# Reshaping a nanobody against a MazF family protein

A tryptophan on a β-strand sat amid loop prolines, glycines and charged side chains at the site studied here. The target was a MazF family transcriptional regulator from candidate division MSBL1, and the binder was a 112-residue nanobody.

Target sequence: MPYTRGEVVWGPEPFKSVVRPRPWVVLSNEKHPFHGEEYLAATLTTTKRKEVIEIKEEHWIEGGAPKKSYVAPWVIITLKHGDIQEKIGKLKLDFLEKVVEDLKSYISRKND

Starting binder: EVQLVESGGGLVQAGGSLRLSCVASGIIIKNRQHAWYRQPPGNERDWVATIFKEFTEYADSVKGRFTVSRDNAKNTLYLQMNSLEPEDTATYYCWDNLNRIWGQGTLVTVSS

The two are predicted to dock like this:
């Protein structure tokens, strides 16, 4: 079954020789051309900085994280379905609206 | 019904060692994310260690002294605690991340 928006999964870190998986939140929906096989996802991190978005306890619908975690909305990758190792949980869709708003601000073409 | 039952706590002298167990029922712990937390008397619950597959992570205060592991055949998580200090005195809990389930806890008291 395809992963849905807001699901948080263990997946590979791109462009690294390190085998260690890391958490990613699925942002893409069924309009993705390869939905079910590929997903757009943002990383979760435990590193605090002003640009990250804090995940609070109430933002989890299912599961959670052992440590206080944040979404880094500028760290976006394509995850392949076959590379996802395990579901960690699911975040509320209204929380994801902030993530998407911040992502859009990094790639806006308004002043091009 | 999902249950986690910790055991192995007790009184130990500083410098000593203790191994905690967490027996899971109603879930399979293999390839899932689990964690150990501790709650010192009169304080908040603190993260201690996380395990996912062969990957582990530790709080700075316990690195090099504590080792988390599991026995998939017994559906049991372990926390090996070495070089114990009085500051390690706490009730120790295991945590199943996906179901958001705590165990009942096991008390560790480290005497000077």
């Amino acid at each position: 079954m395809p992963y849905t928006r807001g699901e948080v999964v263990w997946g590979p870190e791109p462009f690294k020789s390190v085998v260690r998986p890391r958490p990613w939140v699925v942002l893409s929906n069924e309009k993705h051309p390869f939905h079910g096989e590929e997903y757009l996802a943002a990383t979760l991190t435990t590193t605090k900085r002003k640009e990250v978005i804090e995940i609070k306890e109430e933002h989890w619908i299912e599961g959670g994280a052992p440590k206080k975690s944040y979404v880094a909305p500028w760290v976006i990758i394509t995850l392949k379905h076959g590379d996802i190792q395990e579901k960690i949980g699911k975040l509320k869709l209204d929380f994801l609206e902030k993530v998407v708003e911040d992502l859009k601000s990094y790639i806006s073409r308004k002043n091009d | 019904e999902v249950q986690l039952v910790e055991s192995g706590g007790g009184l130990v002298q500083a410098g000593g060692s203790l191994r905690l167990s967490c027996v899971a029922s109603g879930i399979i712990i293999k390839n899932r994310q689990h964690a150990w937390y501790r709650q010192p008397p009169g304080n908040e619950r603190d993260w201690v260690a996380t395990i996912f597959k062969e990957f582990t992570e530790y709080a700075d205060s316990v690195k090099g002294r504590f080792t988390v592991s599991r026995d998939n055949a017994k559906n049991t998580l372990y926390l090996q605690m070495n070089s114990l200090e009085p500051e390690d005195t706490a009730t120790y809990y295991c945590w199943d991340n996906l179901n958001r389930i705590w165990g009942q806890g096991t008390l560790v008291t480290v005497s000077s």

All structures and binding effects here were computed, and none was measured. Numbering runs sequentially along each chain rather than by an antibody scheme. Each step changed the baseline, the best binder so far, and only predicted gains were carried forward.

## 1. Phe52→Asp and Arg100→Pro

Phe52 in the binder's CDR2 lay against target Trp10, Pro21 and Glu86. Arg100 in CDR3 formed a salt bridge with target Glu57 and hydrogen-bonded to the Gly63 backbone. The model suggested that the pair lowered affinity. No reliable complex emerged, and either lost packing or lost charge pairing could have been responsible.

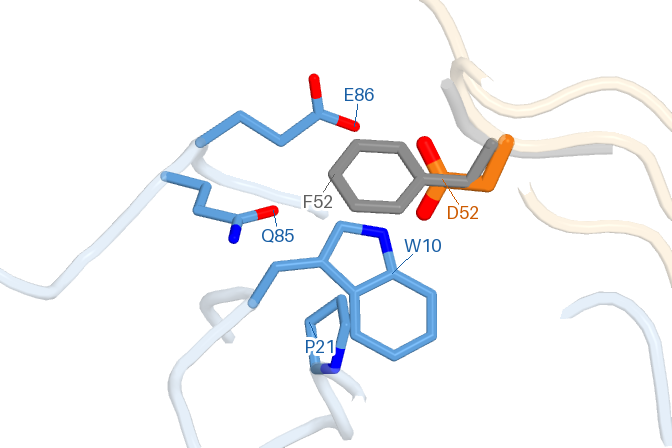
Phe52→Asp, with the old side chain gray, the new one orange, and target Trp10, Pro21, Gln85 and Glu86 blue. Here and below, any dashes link polar atoms that lie close in one sampled model; some don't hold up in repeat predictions, and the text doesn't count them.

## 2. Phe55→Tyr

Phe55 in CDR2 rested on target Val19, Arg20 and Pro21. After the substitution, the binder was predicted to hold on about as tightly as the baseline. Tyrosine kept only the Pro21 contact, and binder Thr56 lost its backbone hydrogen bond to target Arg20, apparently at little cost.

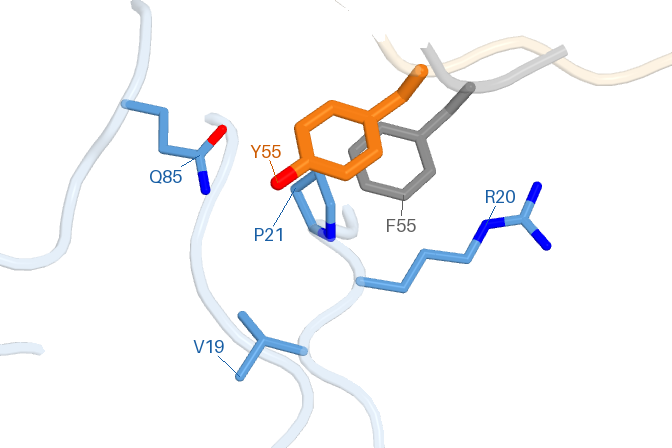
Phe55→Tyr beside target Val19, Arg20 and Pro21.

## 3. Arg32→Tyr and Asn97→Asp

Arg32 in CDR1 grazed target Glu86, while Asn97 in CDR3 hydrogen-bonded to the target backbone at Gly64, Ala65 and Ile88. The substitutions reduced predicted affinity. The binder's placement became uncertain, perhaps because aspartate cannot donate hydrogen bonds as asparagine does, although neither change was tested alone.

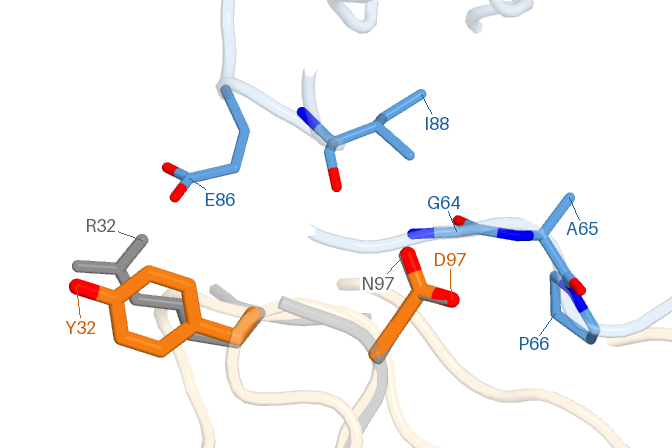
Asn97→Asp and Arg32→Tyr, laid onto the earlier pose, near target Gly64, Ala65, Glu86 and Ile88.

## 4. Leu98→Val and Arg100→Ser

Leu98 in CDR3 touched target Glu62 and bonded backbone to backbone with Gly63, while binder Arg100 paired with target Glu57. In this variant, modelled recognition was poorer than in the baseline. No bound arrangement was convincing, and the shorter side chains may have fallen short of their partners.

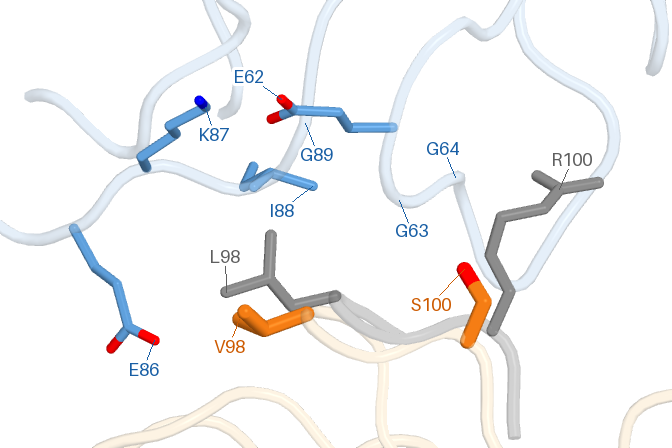
Leu98→Val and Arg100→Ser near target Glu62, Gly63 and Gly64.

## 5. Lys53→Asn

Lys53 in CDR2 donated a hydrogen bond to target Gln85. With asparagine there, predicted binding went down against the baseline. The model found no dependable fit, suggesting that this position needed lysine's reach, its charge or both.

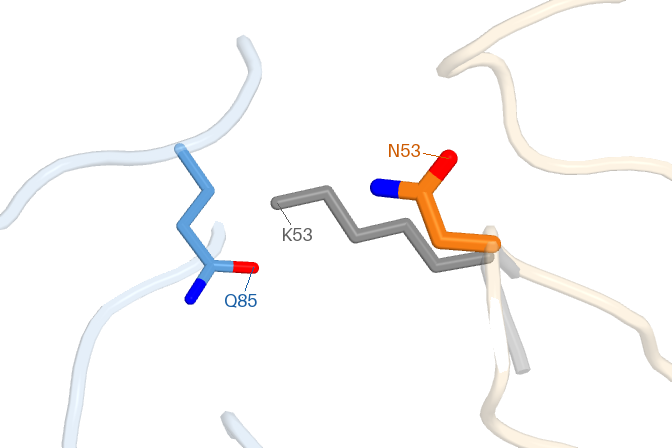
Lys53→Asn beside target Gln85.

## 6. Thr50→Val and Phe52→Ser

Thr50 in CDR2 leaned on target Pro66, and binder Phe52 covered target Trp10, Pro21 and Glu86. Computed binding strength for the variant seemed lower than for the baseline. Its interface was unresolved. Small, polar serine probably gave up packing, though valine may also have contributed.

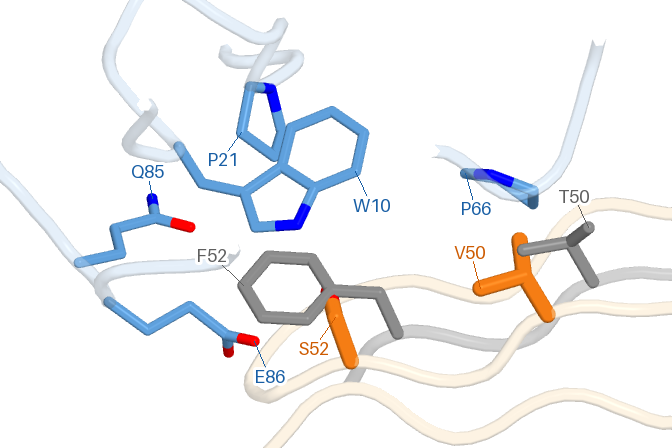
Phe52→Ser and Thr50→Val near target Trp10, Pro21 and Pro66.

## 7. Phe52→Val and Phe55→Asp

Together, these binder rings spanned target Trp10, Glu86 and the loop from Val19 to Pro21. The model suggested that replacing both left affinity lower than before. It could not place the binder with confidence, plausibly because so much nonpolar surface had gone.

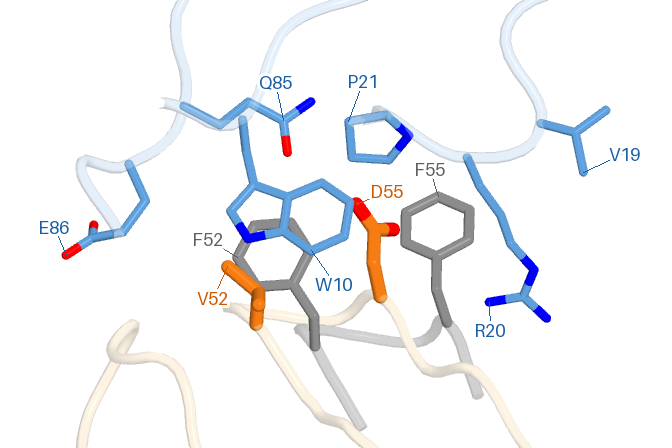
Phe52→Val and Phe55→Asp near target Trp10, Val19, Arg20 and Pro21.

## 8. Gln33→Met

Gln33 in CDR1 hydrogen-bonded to target Trp10 and lay against both it and Pro66. After the substitution, the binder was predicted to hold on more tightly, and this variant became the baseline.

Methionine gave up the hydrogen bond but kept the packing and reached target Ile88. Binder Trp95 also settled against target Gly64, Ala65 and Pro66, while binder Asn97 stopped packing against Gly64. A flexible, nonpolar side chain probably suited these hydrophobic surroundings better than an amide did.

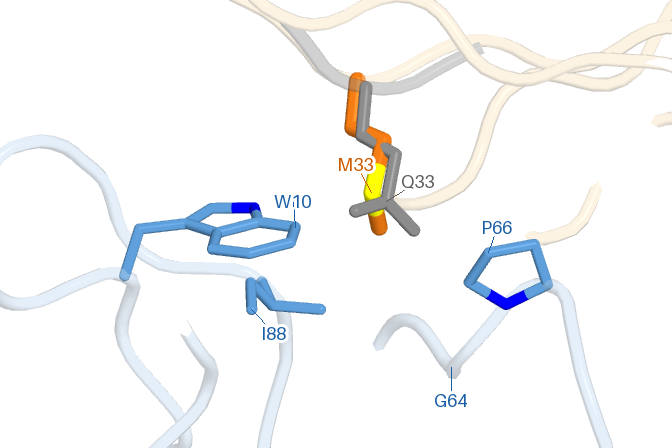
Gln33→Met among target Trp10, Gly64, Pro66 and Ile88.

## 9. Thr56→Glu and Arg100→Tyr

Thr56 in CDR2 bonded through its backbone to target Arg20, and binder Arg100 engaged target Glu57 and Gly63. The substitutions reduced computed affinity. No trustworthy complex resulted. Losing the positive charge at position 100 was again a possible cause, though confounded by the accompanying change.

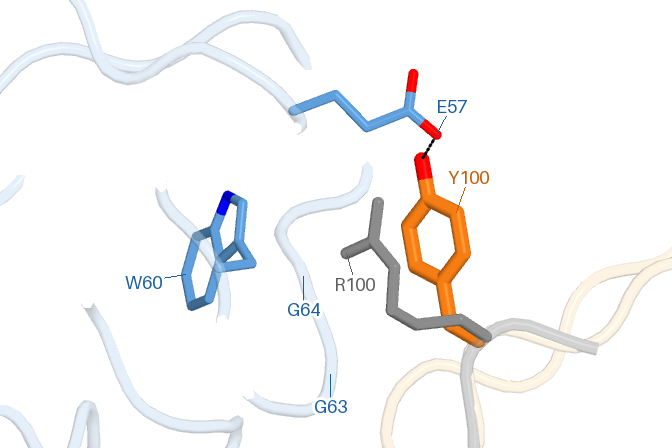
Arg100→Tyr near target Glu57, Trp60 and Gly63.

## 10. Arg100→Lys

Binder Arg100, the partner of target Glu57 and Gly63, was now changed alone. In the lysine variant, predicted recognition roughly equalled that of the baseline. Lysine preserved those contacts and added a hydrogen bond to the backbone of target Trp60, so either long, positive side chain appeared adequate. Arginine stayed.

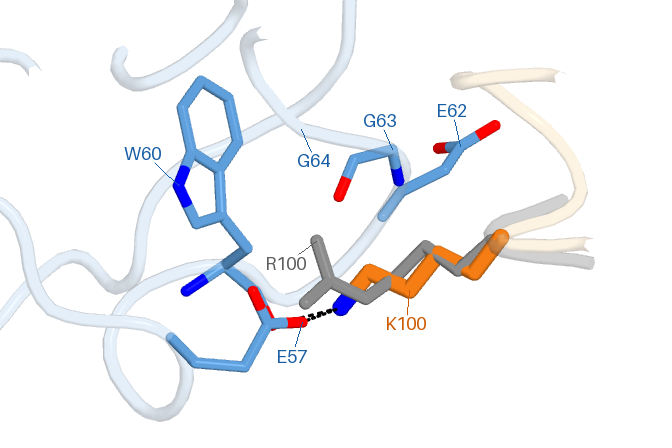
Arg100→Lys near target Glu57, Trp60 and Gly63.

## 11. Phe52→Tyr

In this baseline, binder Phe52 touched target Trp10, Pro21, Gln85 and Glu86. With tyrosine there, modelled binding was essentially flat. The ring stayed on Trp10 and Pro21 and gained a hydrogen bond to Gln85. That gain may have been offset, since it left Glu86 and binder Met33 lost contact with target Ile88.

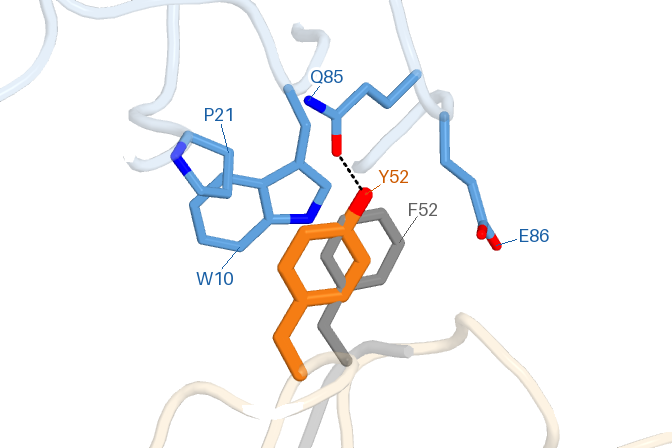
Phe52→Tyr among target Trp10, Pro21, Gln85 and Glu86.

## 12. Phe55→Val

Binder Phe55 lay across target Arg20 and Pro21. Predicted binding strength for the valine variant was far lower than for the baseline. No credible pose remained. Valine is hydrophobic too, so the loss suggested that this loop needed the breadth of a ring, which tyrosine had preserved.

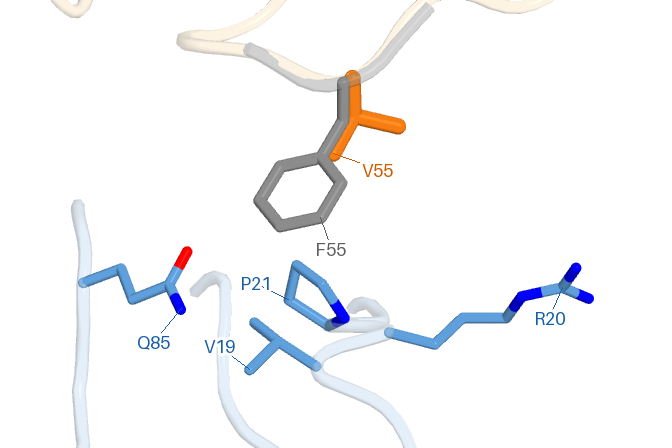
Phe55→Val beside target Val19, Arg20 and Pro21.

## 13. Asn31→Arg and Phe52→Ile

Asn31 in CDR1 only brushed target Glu86, while binder Phe52 contacted target Trp10, Pro21, Gln85 and Glu86. The model suggested that the pair raised affinity, and both joined Met33 in the baseline.

Arg31 lay against target Glu86 and formed a salt bridge with it, while Ile52 retained the Trp10 and Glu86 contacts. Binder Lys53 and Asn97 gained packing against target Gln85 and Gly64, respectively, and binder Trp95 lost its recent contacts. Charge pairing or a better nonpolar fit could have helped, but neither substitution could be credited alone.

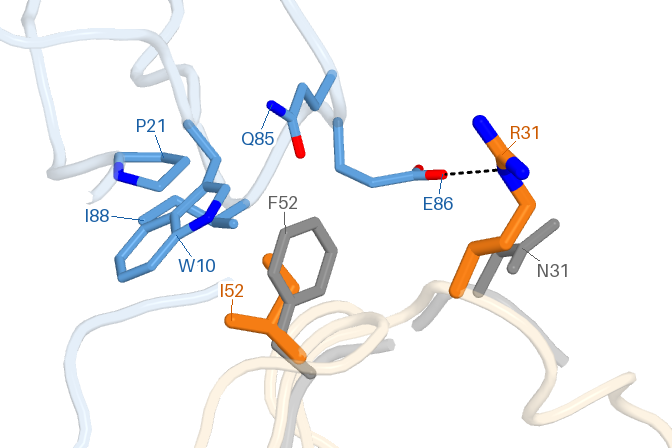
Phe52→Ile and Asn31→Arg near target Trp10, Gln85 and Glu86.

## 14. Lys53→Arg

Binder Lys53 both touched and hydrogen-bonded to target Gln85. After the substitution, the binder was expected to grip more tightly, and Arg53 entered the baseline.

Arginine kept those interactions and added packing and a salt bridge with target Glu86. Binder Arg31 stopped packing there but retained its own salt bridge. Arginine's broad guanidinium group probably let position 53 engage both neighbouring target residues at once.

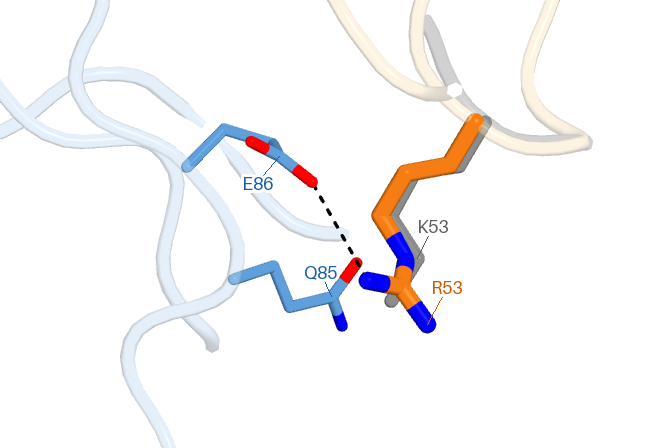
Lys53→Arg beside target Gln85 and Glu86.

## 15. Glu57→Asp

The binder's own Glu57, in CDR2, formed a salt bridge with target Lys67. The substitution was about neutral for predicted affinity. Aspartate kept the bridge, suggesting that a shorter acid could serve equally well.

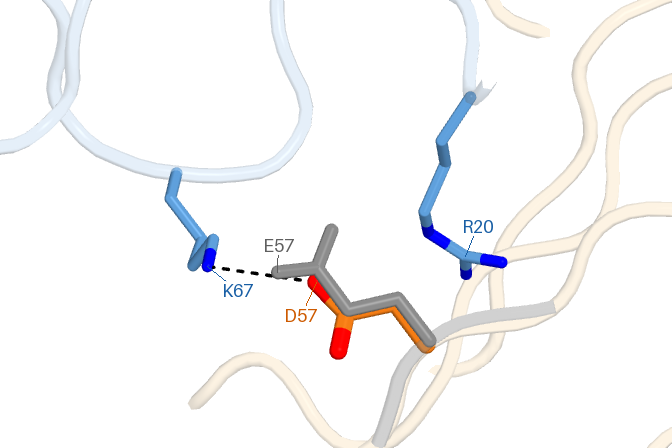
Binder Glu57→Asp near target Arg20 and Lys67.

## 16. Asn97→Lys

Binder Asn97 sat against target Gly64 and hydrogen-bonded to the backbone there and at Ile88. In the lysine variant, modelled recognition was far poorer than in the baseline. The complex could not be reliably defined. A long, charged chain probably fitted badly where a compact amide had matched the backbone.

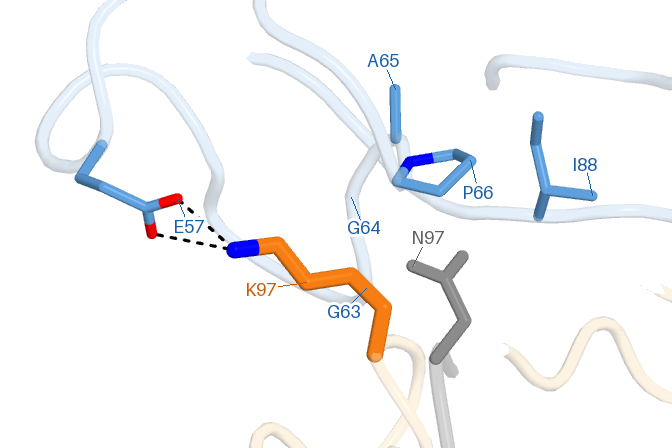
Asn97→Lys near target Gly64, Ala65 and Ile88.

## 17. Arg31→Lys

Binder Arg31 formed a salt bridge with target Glu86. With lysine in its place, computed binding stayed roughly flat. Lysine scarcely reached Glu86, so the direct bridge seemed dispensable, perhaps because a nearby positive charge sufficed.

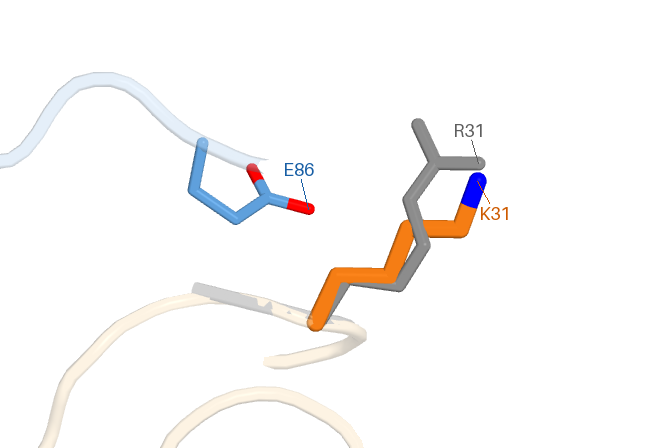
Arg31→Lys beside target Glu86.

## 18. Arg31→Asp and Phe55→Leu

Binder Arg31 paired with target Glu86, and binder Phe55 covered target Arg20 and Pro21. Predicted binding strength for the variant seemed lower than for the baseline.

Asp31 put a negative charge near the acidic Glu86, while Leu55 left the loop for target Trp10. Binder Arg53 and Thr56 lost their hydrogen bonds to target Gln85 and Arg20, respectively. Repulsion and loss of the ring may both have contributed.

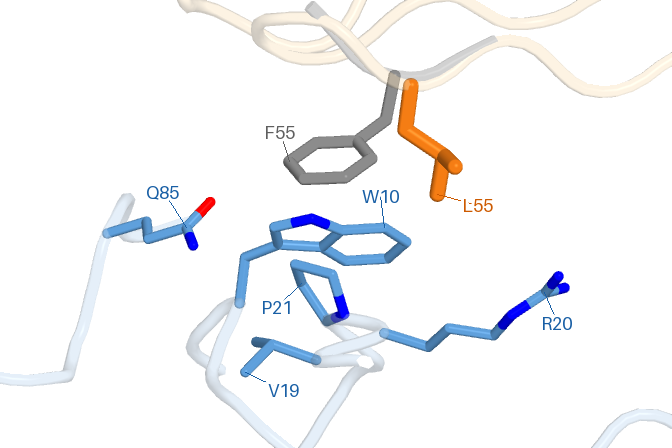
Phe55→Leu near target Trp10, Arg20 and Pro21.

## 19. Phe55→Tyr and Glu57→Asp

Binder Phe55 rested on target Arg20 and Pro21, and binder Glu57 paired with target Lys67. The model suggested that the substitutions left affinity about where it was. Those contacts survived, and Tyr55 reached target Trp10 as binder Met33 lost touch with it, possibly an even trade.

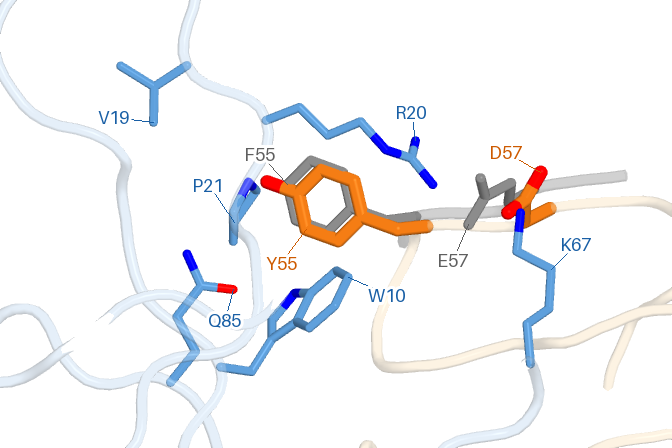
Phe55→Tyr and Glu57→Asp near target Trp10, Arg20, Pro21 and Lys67.

## What the target wanted

The best design came from step 14 and carried Asn31→Arg, Gln33→Met, Phe52→Ile and Lys53→Arg. It was predicted to bind far better than the starting nanobody, with a confidently modelled interface.

Final binder: EVQLVESGGGLVQAGGSLRLSCVASGIIIKRRMHAWYRQPPGNERDWVATIIREFTEYADSVKGRFTVSRDNAKNTLYLQMNSLEPEDTATYYCWDNLNRIWGQGTLVTVSS

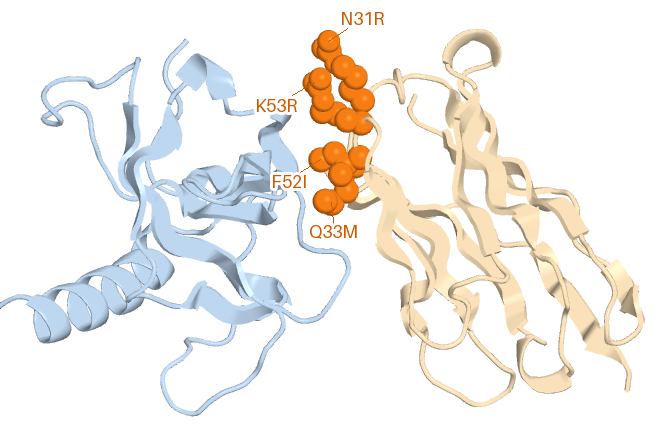
The final complex, with the target pale blue, the binder pale orange and the changed side chains as orange spheres.

The predictions favored a nonpolar centre, with binder Met33 against target Trp10, Pro66 and Ile88, isoleucine or an aromatic residue at binder position 52, and an aromatic ring at 55 over target Pro21. Binder Tyr37, Trp47 and Thr50 also surrounded target Pro66, though none was varied alone.

Around that centre, they favored complementary polar groups on the binder: arginine at 53 for target Gln85 and Glu86, arginine or lysine at 31 and 100 near target Glu86 and Glu57, either acid at 57 for target Lys67, and asparagine at 97 for the target backbone.

The clearest changes to avoid were valine at 55, lysine at 97 and, less severely, asparagine at 53. Small polar residues at 52, an acid at 31 and an uncharged residue at 100 also accompanied weaker predicted binding, but were tried only alongside other substitutions.